# Fitting a minibinder to a pyridoxamine 5'-phosphate oxidase domain protein

Let's begin with a tryptophan. It lies on a strand of our target, a pyridoxamine 5'-phosphate oxidase N-terminal domain-containing protein from Lactobacillaceae, and offers its broad ring to a 71-residue minibinder.

Here is the target: MAKLLENNTLNELQTQVFNEAMTYVATVDEQGNPQLAPKGSLKVLDDKHLIFIEYSYGHTYENIKANGKVAASAWGLESKKAFRVEGKATLQKDTDFANEYLAGTGRENDVVTIIEIERIYALN

And here is our starting binder: SKEKEYIKKAAEAAKEAGKESPEKGAIAMAQVVEDHVALLFENGDKEAIDLLLKDPAEFFRKHFGDEDDDD

Modelled complex:
Amino acid sequence: MAKLLENNTLNELQTQVFNEAMTYVATVDEQGNPQLAPKGSLKVLDDKHLIFIEYSYGHTYENIKANGKVAASAWGLESKKAFRVEGKATLQKDTDFANEYLAGTGRENDVVTIIEIERIYALN
Amino acid sequence: SKEKEYIKKAAEAAKEAGKESPEKGAIAMAQVVEDHVALLFENGDKEAIDLLLKDPAEFFRKHFGDEDDDD
């Protein structure tokens, strides 16, 4: 069913799916409590990174701060293809990159989360 | 329903995996969503699929949300 792909870089279809679909981000705290949250701003930054803006500062934010381990799944309803990225998330606030990325978004004082892609699964 | 019971059991298994490592827990929890979405398509649940298309954040909040972490 789920198939690990040979590459850890996104192809064109996978980029389209992550950019067009709501991505669900899964994280876990240090006690094993899971968290599952939609991150509506999630999109492809480049073929090795996903990016989203953090402005709710809930359990997903705290879990990423604590361990950085994330999974993100997207379902392309038009293409009917689905993918999961597994990777490590890092947070940026008040860096040159974050300030430039957030300019004009209305979230200029918020956090940018960047997911470095370690593995990509085709789910169907 | 059987569907909600399955999701609850899967989330509990994800918690057990997360106690071993955060990476394993995060993967297991993502699979819960994947299994649920696959089931919606398999069963032809058009209303749920239309909600996913029209308002993904609301779909997610109704089916999986812990209510404090939506963006």
């Amino acid at each position: 069913m789920a198939k690990l792909l040979e590459n850890n870089t996104l192809n064109e279809l996978q980029t389209q799916v992550f950019n067009e679909a709501m991505t669900y981000v899964a994280t876990v705290d240090e006690q094993g409590n899971p968290q599952l949250a939609p991150k509506g701003s999630l999109k492809v930054l480049d073929d090795k990174h996903l990016i989203f803006i953090e402005y709710s500062y809930g359990h997903t934010y705290e879990n990423i701060k604590a361990n950085g381990k994330v999974a993100a799944s997207a379902w392309g309803l038009e293409s009917k293809k689905a993918f999961r990225v597994e990777g490590k998330a890092t947070l940026q606030k008040d860096t040159d990159f974050a300030n430039e990325y957030l300019a004009g978004t209305g979230r200029e004082n918020d956090v940018v989360t960047i997911i470095e892609i370690e593995r990509i699964y085709a789910l169907n | 329903s059987k569907e909600k019971e399955y999701i609850k059991k899967a989330a509990e298994a994800a918690k057990e995996a997360g106690k071993e490592s955060p990476e394993k827990g995060a993967i297991a929890m993502a699979q819960v969503v994947e299994d649920h979405v696959a089931l919606l398509f398999e069963n032809g649940d058009k209303e749920a699929i239309d909600l996913l298309l029209k308002d993904p954040a609301e779909f997610f909040r109704k089916h999986f949300g812990d209510e404090d972490d939506d963006d």

That tryptophan is Trp75. The binder's second helix lies across it and the neighbouring strands, while an acidic tail reaches toward the target's Lys39. Every structure and outcome we discuss comes from computation, and none has been measured.

## E34L

Our first swap puts leucine in place of the binder's Glu34, on helix 2. The glutamate forms a salt bridge with target Arg84, hydrogen-bonds to Ser73 and rests against Leu123.

E34L is predicted to weaken binding greatly, and no reliable pose emerges. Leucine probably leaves the arginine and serine without a polar partner. The start remains our running best.

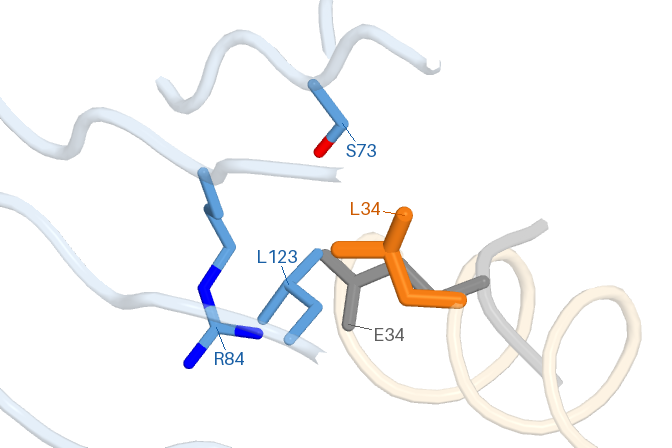
E34L, with the old side chain gray, the new one orange, and target Ser73, Arg84 and Leu123 blue. The close-ups each come from a single predicted structure, whose polar contacts are dashed; the text counts only contacts that most of the models share.

## K15N

On helix 1, the binder's Lys15 hydrogen-bonds to target Asn33 and leans on Pro34. This step makes it asparagine.

With K15N in place, modelled binding is far weaker than for the running best. The binder cannot be placed with confidence, so we can only suspect that lysine's reach matters.

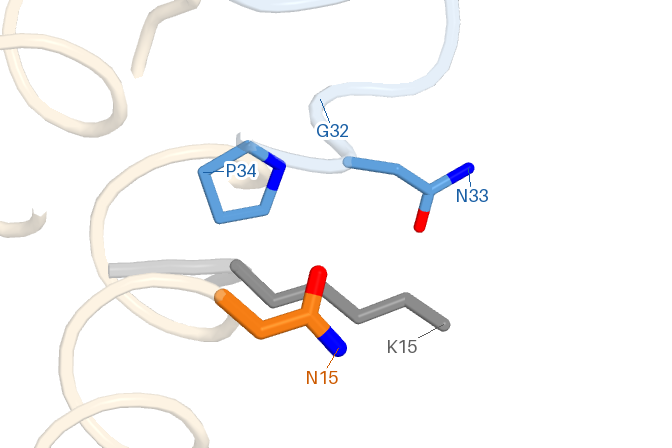
K15N beside target Gly32, Asn33 and Pro34.

## D70G

Now to the binder's tail, where Asp70, which touches target Pro38, becomes glycine.

With D70G, predicted affinity stays about where it was. Glycine gives up the proline contact and hydrogen-bonds through its backbone to target Ser56, suggesting that the side chain is dispensable. We keep Asp70.

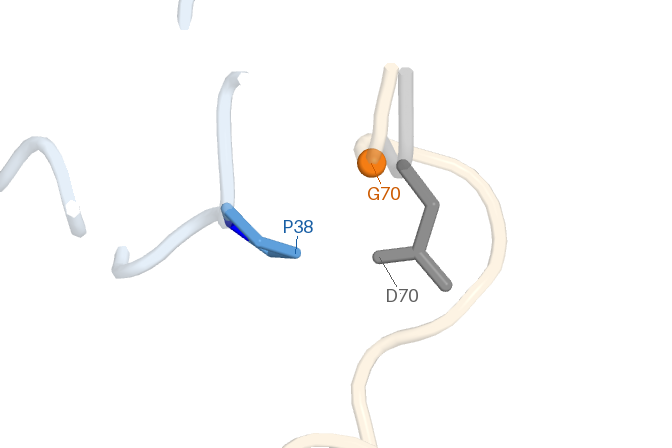
D70G next to target Pro38.

## E34G

We return to the binder's Glu34, partner of target Ser73, Arg84 and Leu123, and try glycine.

After E34G, the interface is expected to be far less stable, and there is no dependable pose to inspect. Glycine cannot supply the salt bridge and may also loosen the helix.

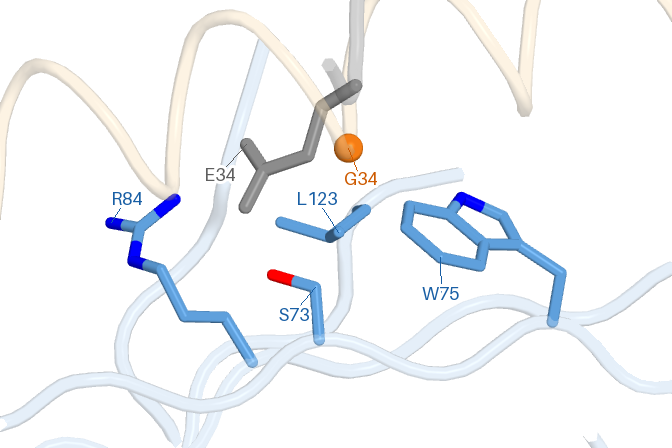
E34G among target Ser73, Trp75, Arg84 and Leu123.

## A26K/I27L

This step changes two neighbours on helix 2. The binder's Ala26, against target Thr27 and Val70, becomes lysine, and its Ile27, against target Glu86, becomes leucine.

Versus the running best, A26K/I27L is predicted to bind far worse, with no convincing placement. Lysine may crowd a space suited to alanine, but we cannot separate the two swaps.

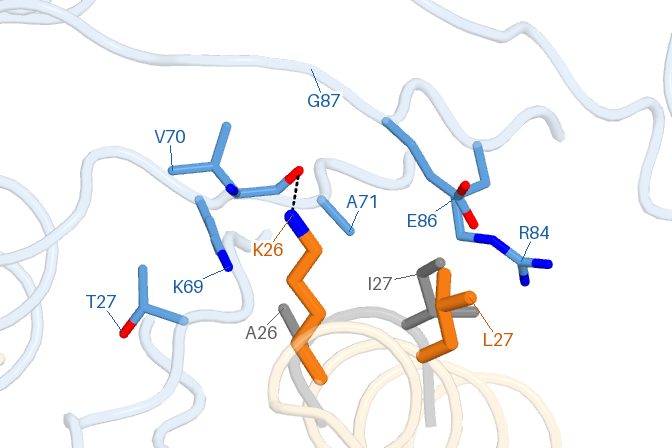
A26K/I27L near target Thr27, Val70 and Glu86.

## P22D

The binder's Pro22 sits at the start of helix 2, against target Asn67 and Lys69. We swap it for aspartate.

In the prediction, P22D sharply weakens binding and leaves the pose uncertain. Perhaps a charge near that lysine cannot replace the ring's shape and rigidity.

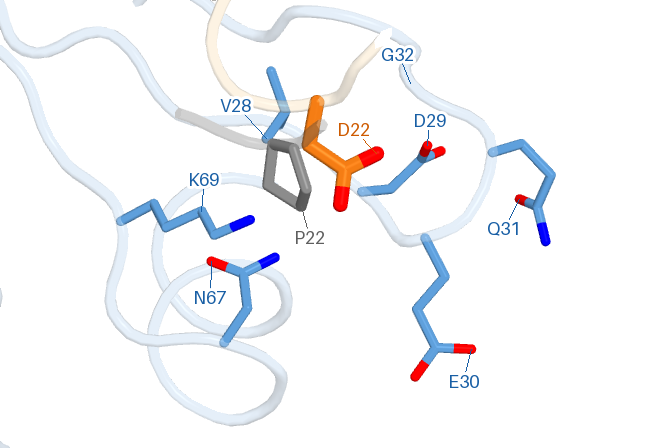
P22D with target Val28, Asn67 and Lys69 nearby.

## E34D

Next the binder's Glu34, still paired with target Arg84 and Ser73, becomes aspartate, one carbon shorter.

With E34D in place, computed binding is far stronger than for the running best. Asp34 keeps its contacts with Arg84, Ser73 and Leu123 and adds a hydrogen bond to target Tyr24. Recall leucine and glycine: this site seems to need an acid, and the shorter one apparently fits better. This is our new running best.

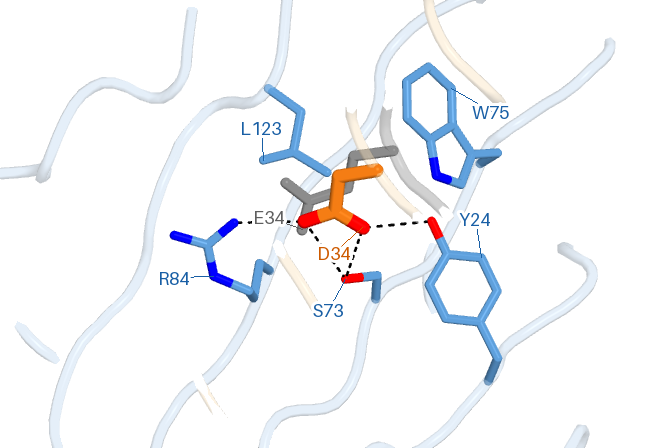
E34D amid target Tyr24, Ser73, Trp75, Arg84 and Leu123.

## F60M/D66G

On helix 4, the binder's Phe60 contacts target Met22, Tyr24, Leu36 and Pro38, while its Asp66, in the tail, hydrogen-bonds to target Gln35. They become methionine and glycine.

With F60M/D66G, modelled affinity hardly moves. Methionine retains Tyr24 and Leu36, and glycine makes no lasting contact. Unless the swaps offset each other, neither the ring nor that hydrogen bond seems essential. We carry neither swap forward.

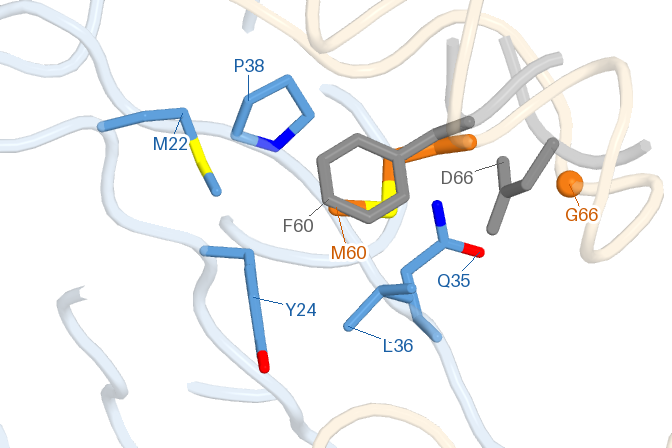
F60M/D66G with target Met22, Tyr24, Gln35, Leu36 and Pro38.

## D34E/D69R

Here the binder's Asp34, bonded to target Tyr24, Ser73 and Arg84, reverts to glutamate. Its Asp69, which pairs with target Lys39 and hydrogen-bonds to His59 and Thr60, becomes arginine.

The predicted interface after D34E/D69R is far less stable. Glu34 loses the Tyr24 bond, and Arg69 finds no steady partner. The reversal undoes a large gain, so arginine's share of the damage is unclear.

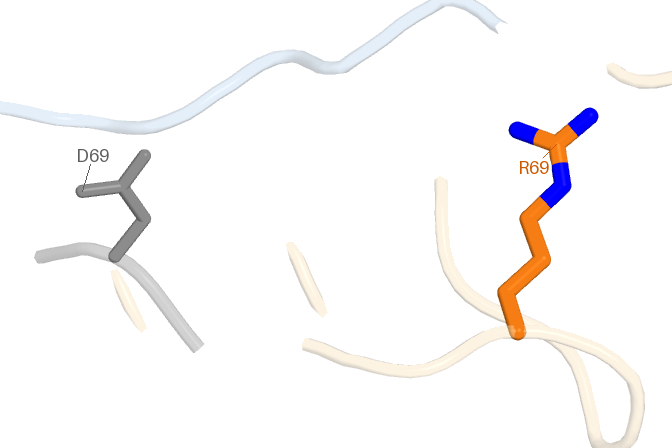
D69R, with the old binder overlaid on the new pose and no target residue near enough to draw.

## E23W

On helix 2, the binder's Glu23 touches target Lys69 and forms a salt bridge with Arg119, though it also lies near the like-charged Glu118. We try tryptophan.

Versus the running best, E23W is expected to bind far worse. The ring spreads over target Lys69, Val70, Ala71 and Glu86, but the salt bridge goes, and binder Lys15 loses its hold on Asn33 and Pro34. The bulk may be shifting this end of the binder.

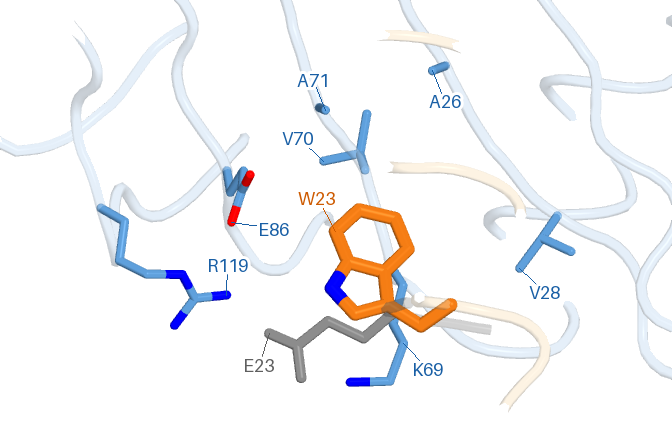
E23W facing target Lys69, Val70, Ala71, Glu86 and Arg119.

## D68V

In the tail, the binder's Asp68 only grazes target Gly58 and His59. This step makes it valine.

D68V is predicted to strengthen binding. Val68 settles against target Leu36, and binder residues 67 and 69 gain backbone-to-backbone hydrogen bonds with that leucine, although Asp69 loses its salt bridge to target Lys39. Valine favors an extended backbone, which may help the tail pair with the target's strand. D68V joins the running best.

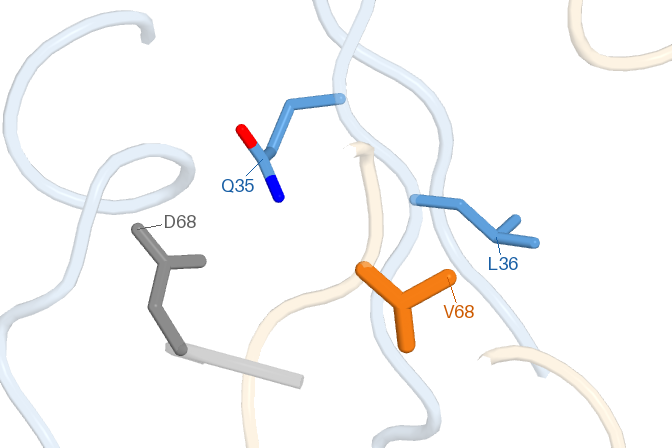
D68V by target Gln35 and Leu36, with the old binder overlaid on the new pose.

## L53Y/F60L

The binder's Leu53, on helix 3, touches target Leu77 and becomes tyrosine. Its Phe60, over target Met22, Tyr24, Leu36 and Pro38, becomes leucine.

With L53Y/F60L in place, modelled binding is stronger than for the running best. Tyr53 lies against Met22 and Leu77 and hydrogen-bonds to the target backbone at Trp75 and Leu77, while Leu60 keeps Leu36 and Pro38. The new bonds are a plausible cause, but neither swap is tested alone. Both go forward.

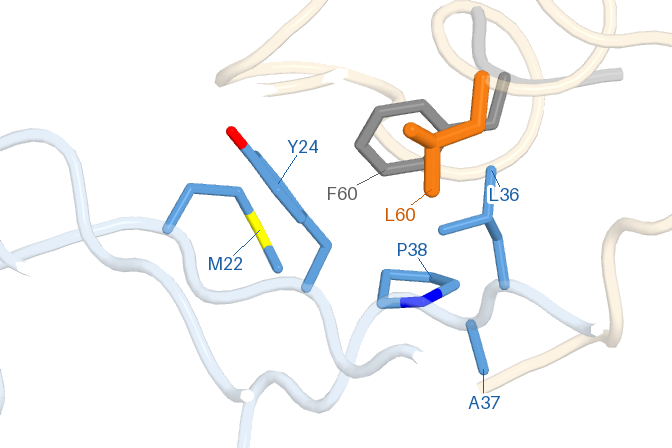
F60L over target Met22, Tyr24, Leu36, Ala37 and Pro38.

## E67P

The binder's Glu67 uses its backbone to hydrogen-bond with target Gln35 and Leu36. What happens with proline?

With E67P, computed affinity stays roughly level. Both bonds survive, presumably because neither needs the glutamate side chain. The running best is unchanged.

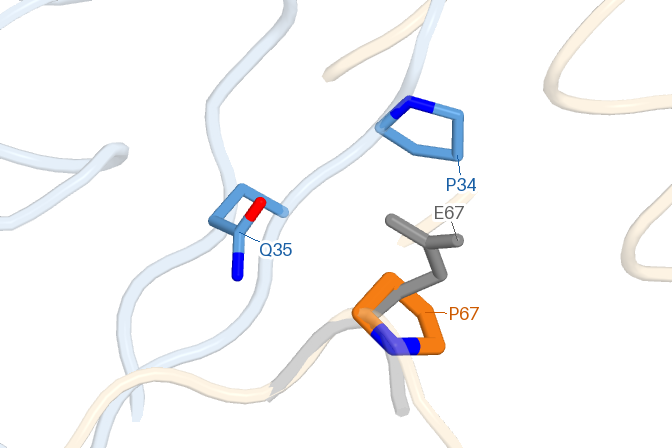
E67P alongside target Pro34 and Gln35.

## G18E

On helix 1, the binder's Gly18 just brushes target Val28 and Gly32. We swap in glutamate.

After G18E, the modelled interface is much less stable. Glu18 presses on Gly32, while binder Pro22 loses target Asn67 and Lys69, and binder Lys15 slips off Pro34. The added side chain probably acts as a wedge, and glycine stays.

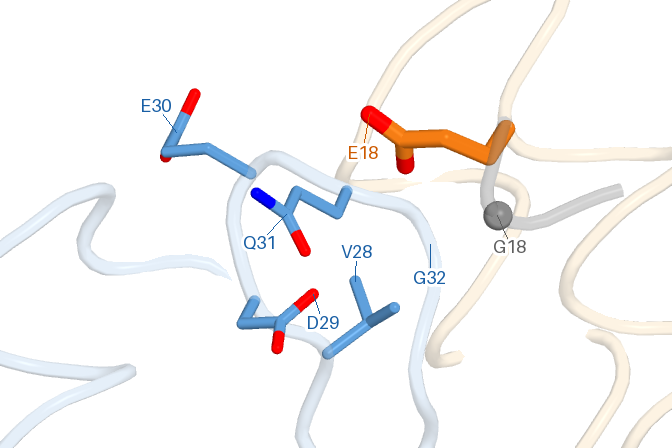
G18E opposite the target stretch from Val28 to Gly32.

## K15N, revisited

We try asparagine again at the binder's Lys15, which still contacts target Asn33 and Pro34.

Versus the running best, K15N is predicted to bind worse, though less drastically than before. Asn15 keeps both partners and adds a hydrogen bond to the backbone of target Gly32, while binder Glu67 loses its backbone bond to Leu36. The local contacts do not explain the decline. We keep lysine.

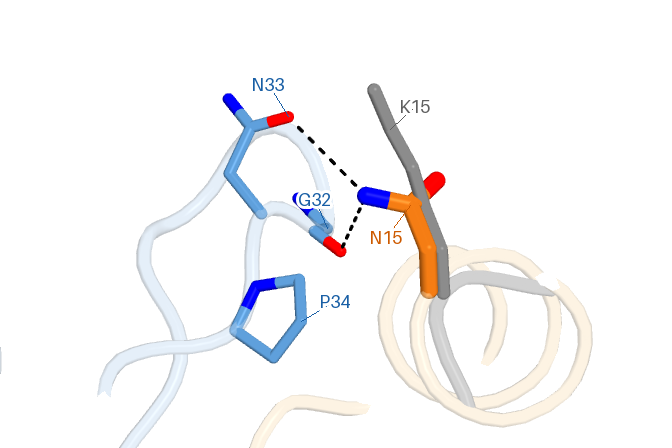
K15N with target Gly32, Asn33 and Pro34.

## D66V/E67P

In the tail, the binder's Asp66 scarcely reaches target Gln35, and its Glu67 bonds through the backbone to Gln35 and Leu36. They become valine and proline.

D66V/E67P strengthens predicted binding. Val66 nestles against target Pro34 and Leu36, while Pro67 rests on Gln35 and keeps the Leu36 backbone bond. Proline alone changed little on this same background, so valine's nonpolar contacts likely supply the gain, perhaps with proline's help. Both enter the running best.

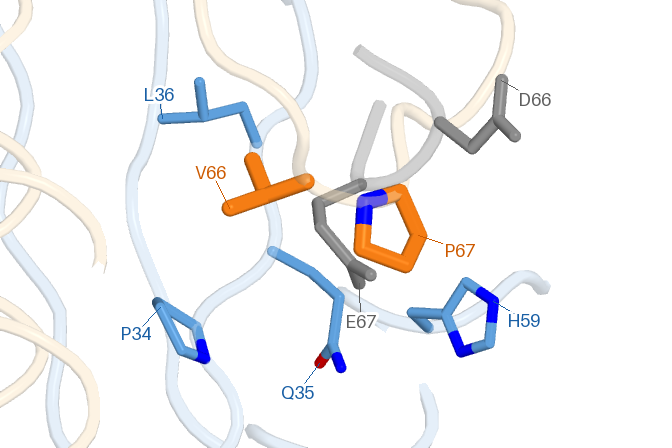
D66V/E67P near target Pro34, Gln35, Leu36 and His59.

## A38Y

On helix 2, the binder's Ala38 touches target Trp75. This step makes it tyrosine.

With A38Y in place, expected binding is about the same as for the running best. Tyrosine keeps Trp75 and reaches target Met1 and Asn124, chain ends that may be too mobile to offer much. We retain alanine.

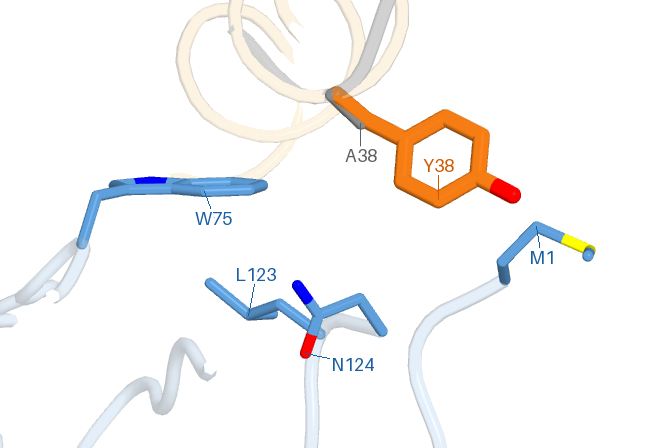
A38Y among target Met1, Trp75, Leu123 and Asn124.

## E34D/L53Y/F60L/D66V/E67P/D68V

These six swaps make up the best design of the series, predicted to bind far better than the start.

Here is its sequence: SKEKEYIKKAAEAAKEAGKESPEKGAIAMAQVVDDHVALLFENGDKEAIDLLYKDPAEFLRKHFGVPVDDD

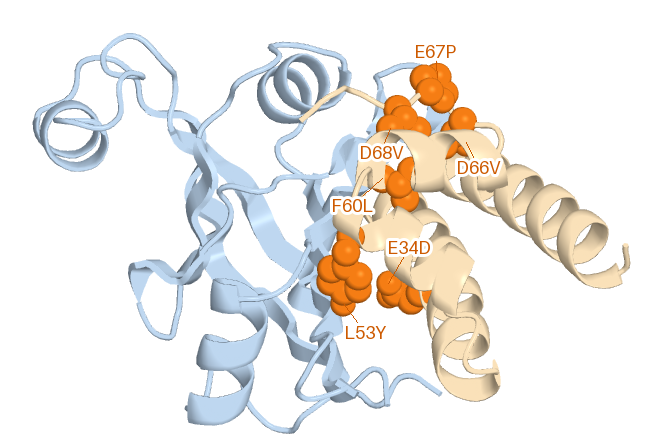
The final complex, with the target pale blue, the binder pale orange, and side chains that differ from the start as orange spheres.

So what does this target want? At the centre, the predictions favor a short acid at binder position 34, meeting target Tyr24, Ser73 and Arg84. Around it, the binder's nonpolar Met29, Val33, Val37 and Phe41 cover the surface from target Leu36 to Trp75. Tyrosine at binder position 53 and leucine at 60 are favored as a pair.

In the tail, the predictions favor valines at 66 and 68, with the backbone hydrogen-bonded to target Leu36. Proline is tolerated at 67 and glycine at 70, while extra bulk at helix position 38 brings no clear benefit.

Where helices 1 and 2 meet the target, they favor keeping the long Lys15, the tiny Gly18, the rigid Pro22 and the acidic Glu23. Avoid removing the acid at 34, and avoid adding bulk at 18, at 23 and possibly at 26, even where a larger side chain would touch more of the target.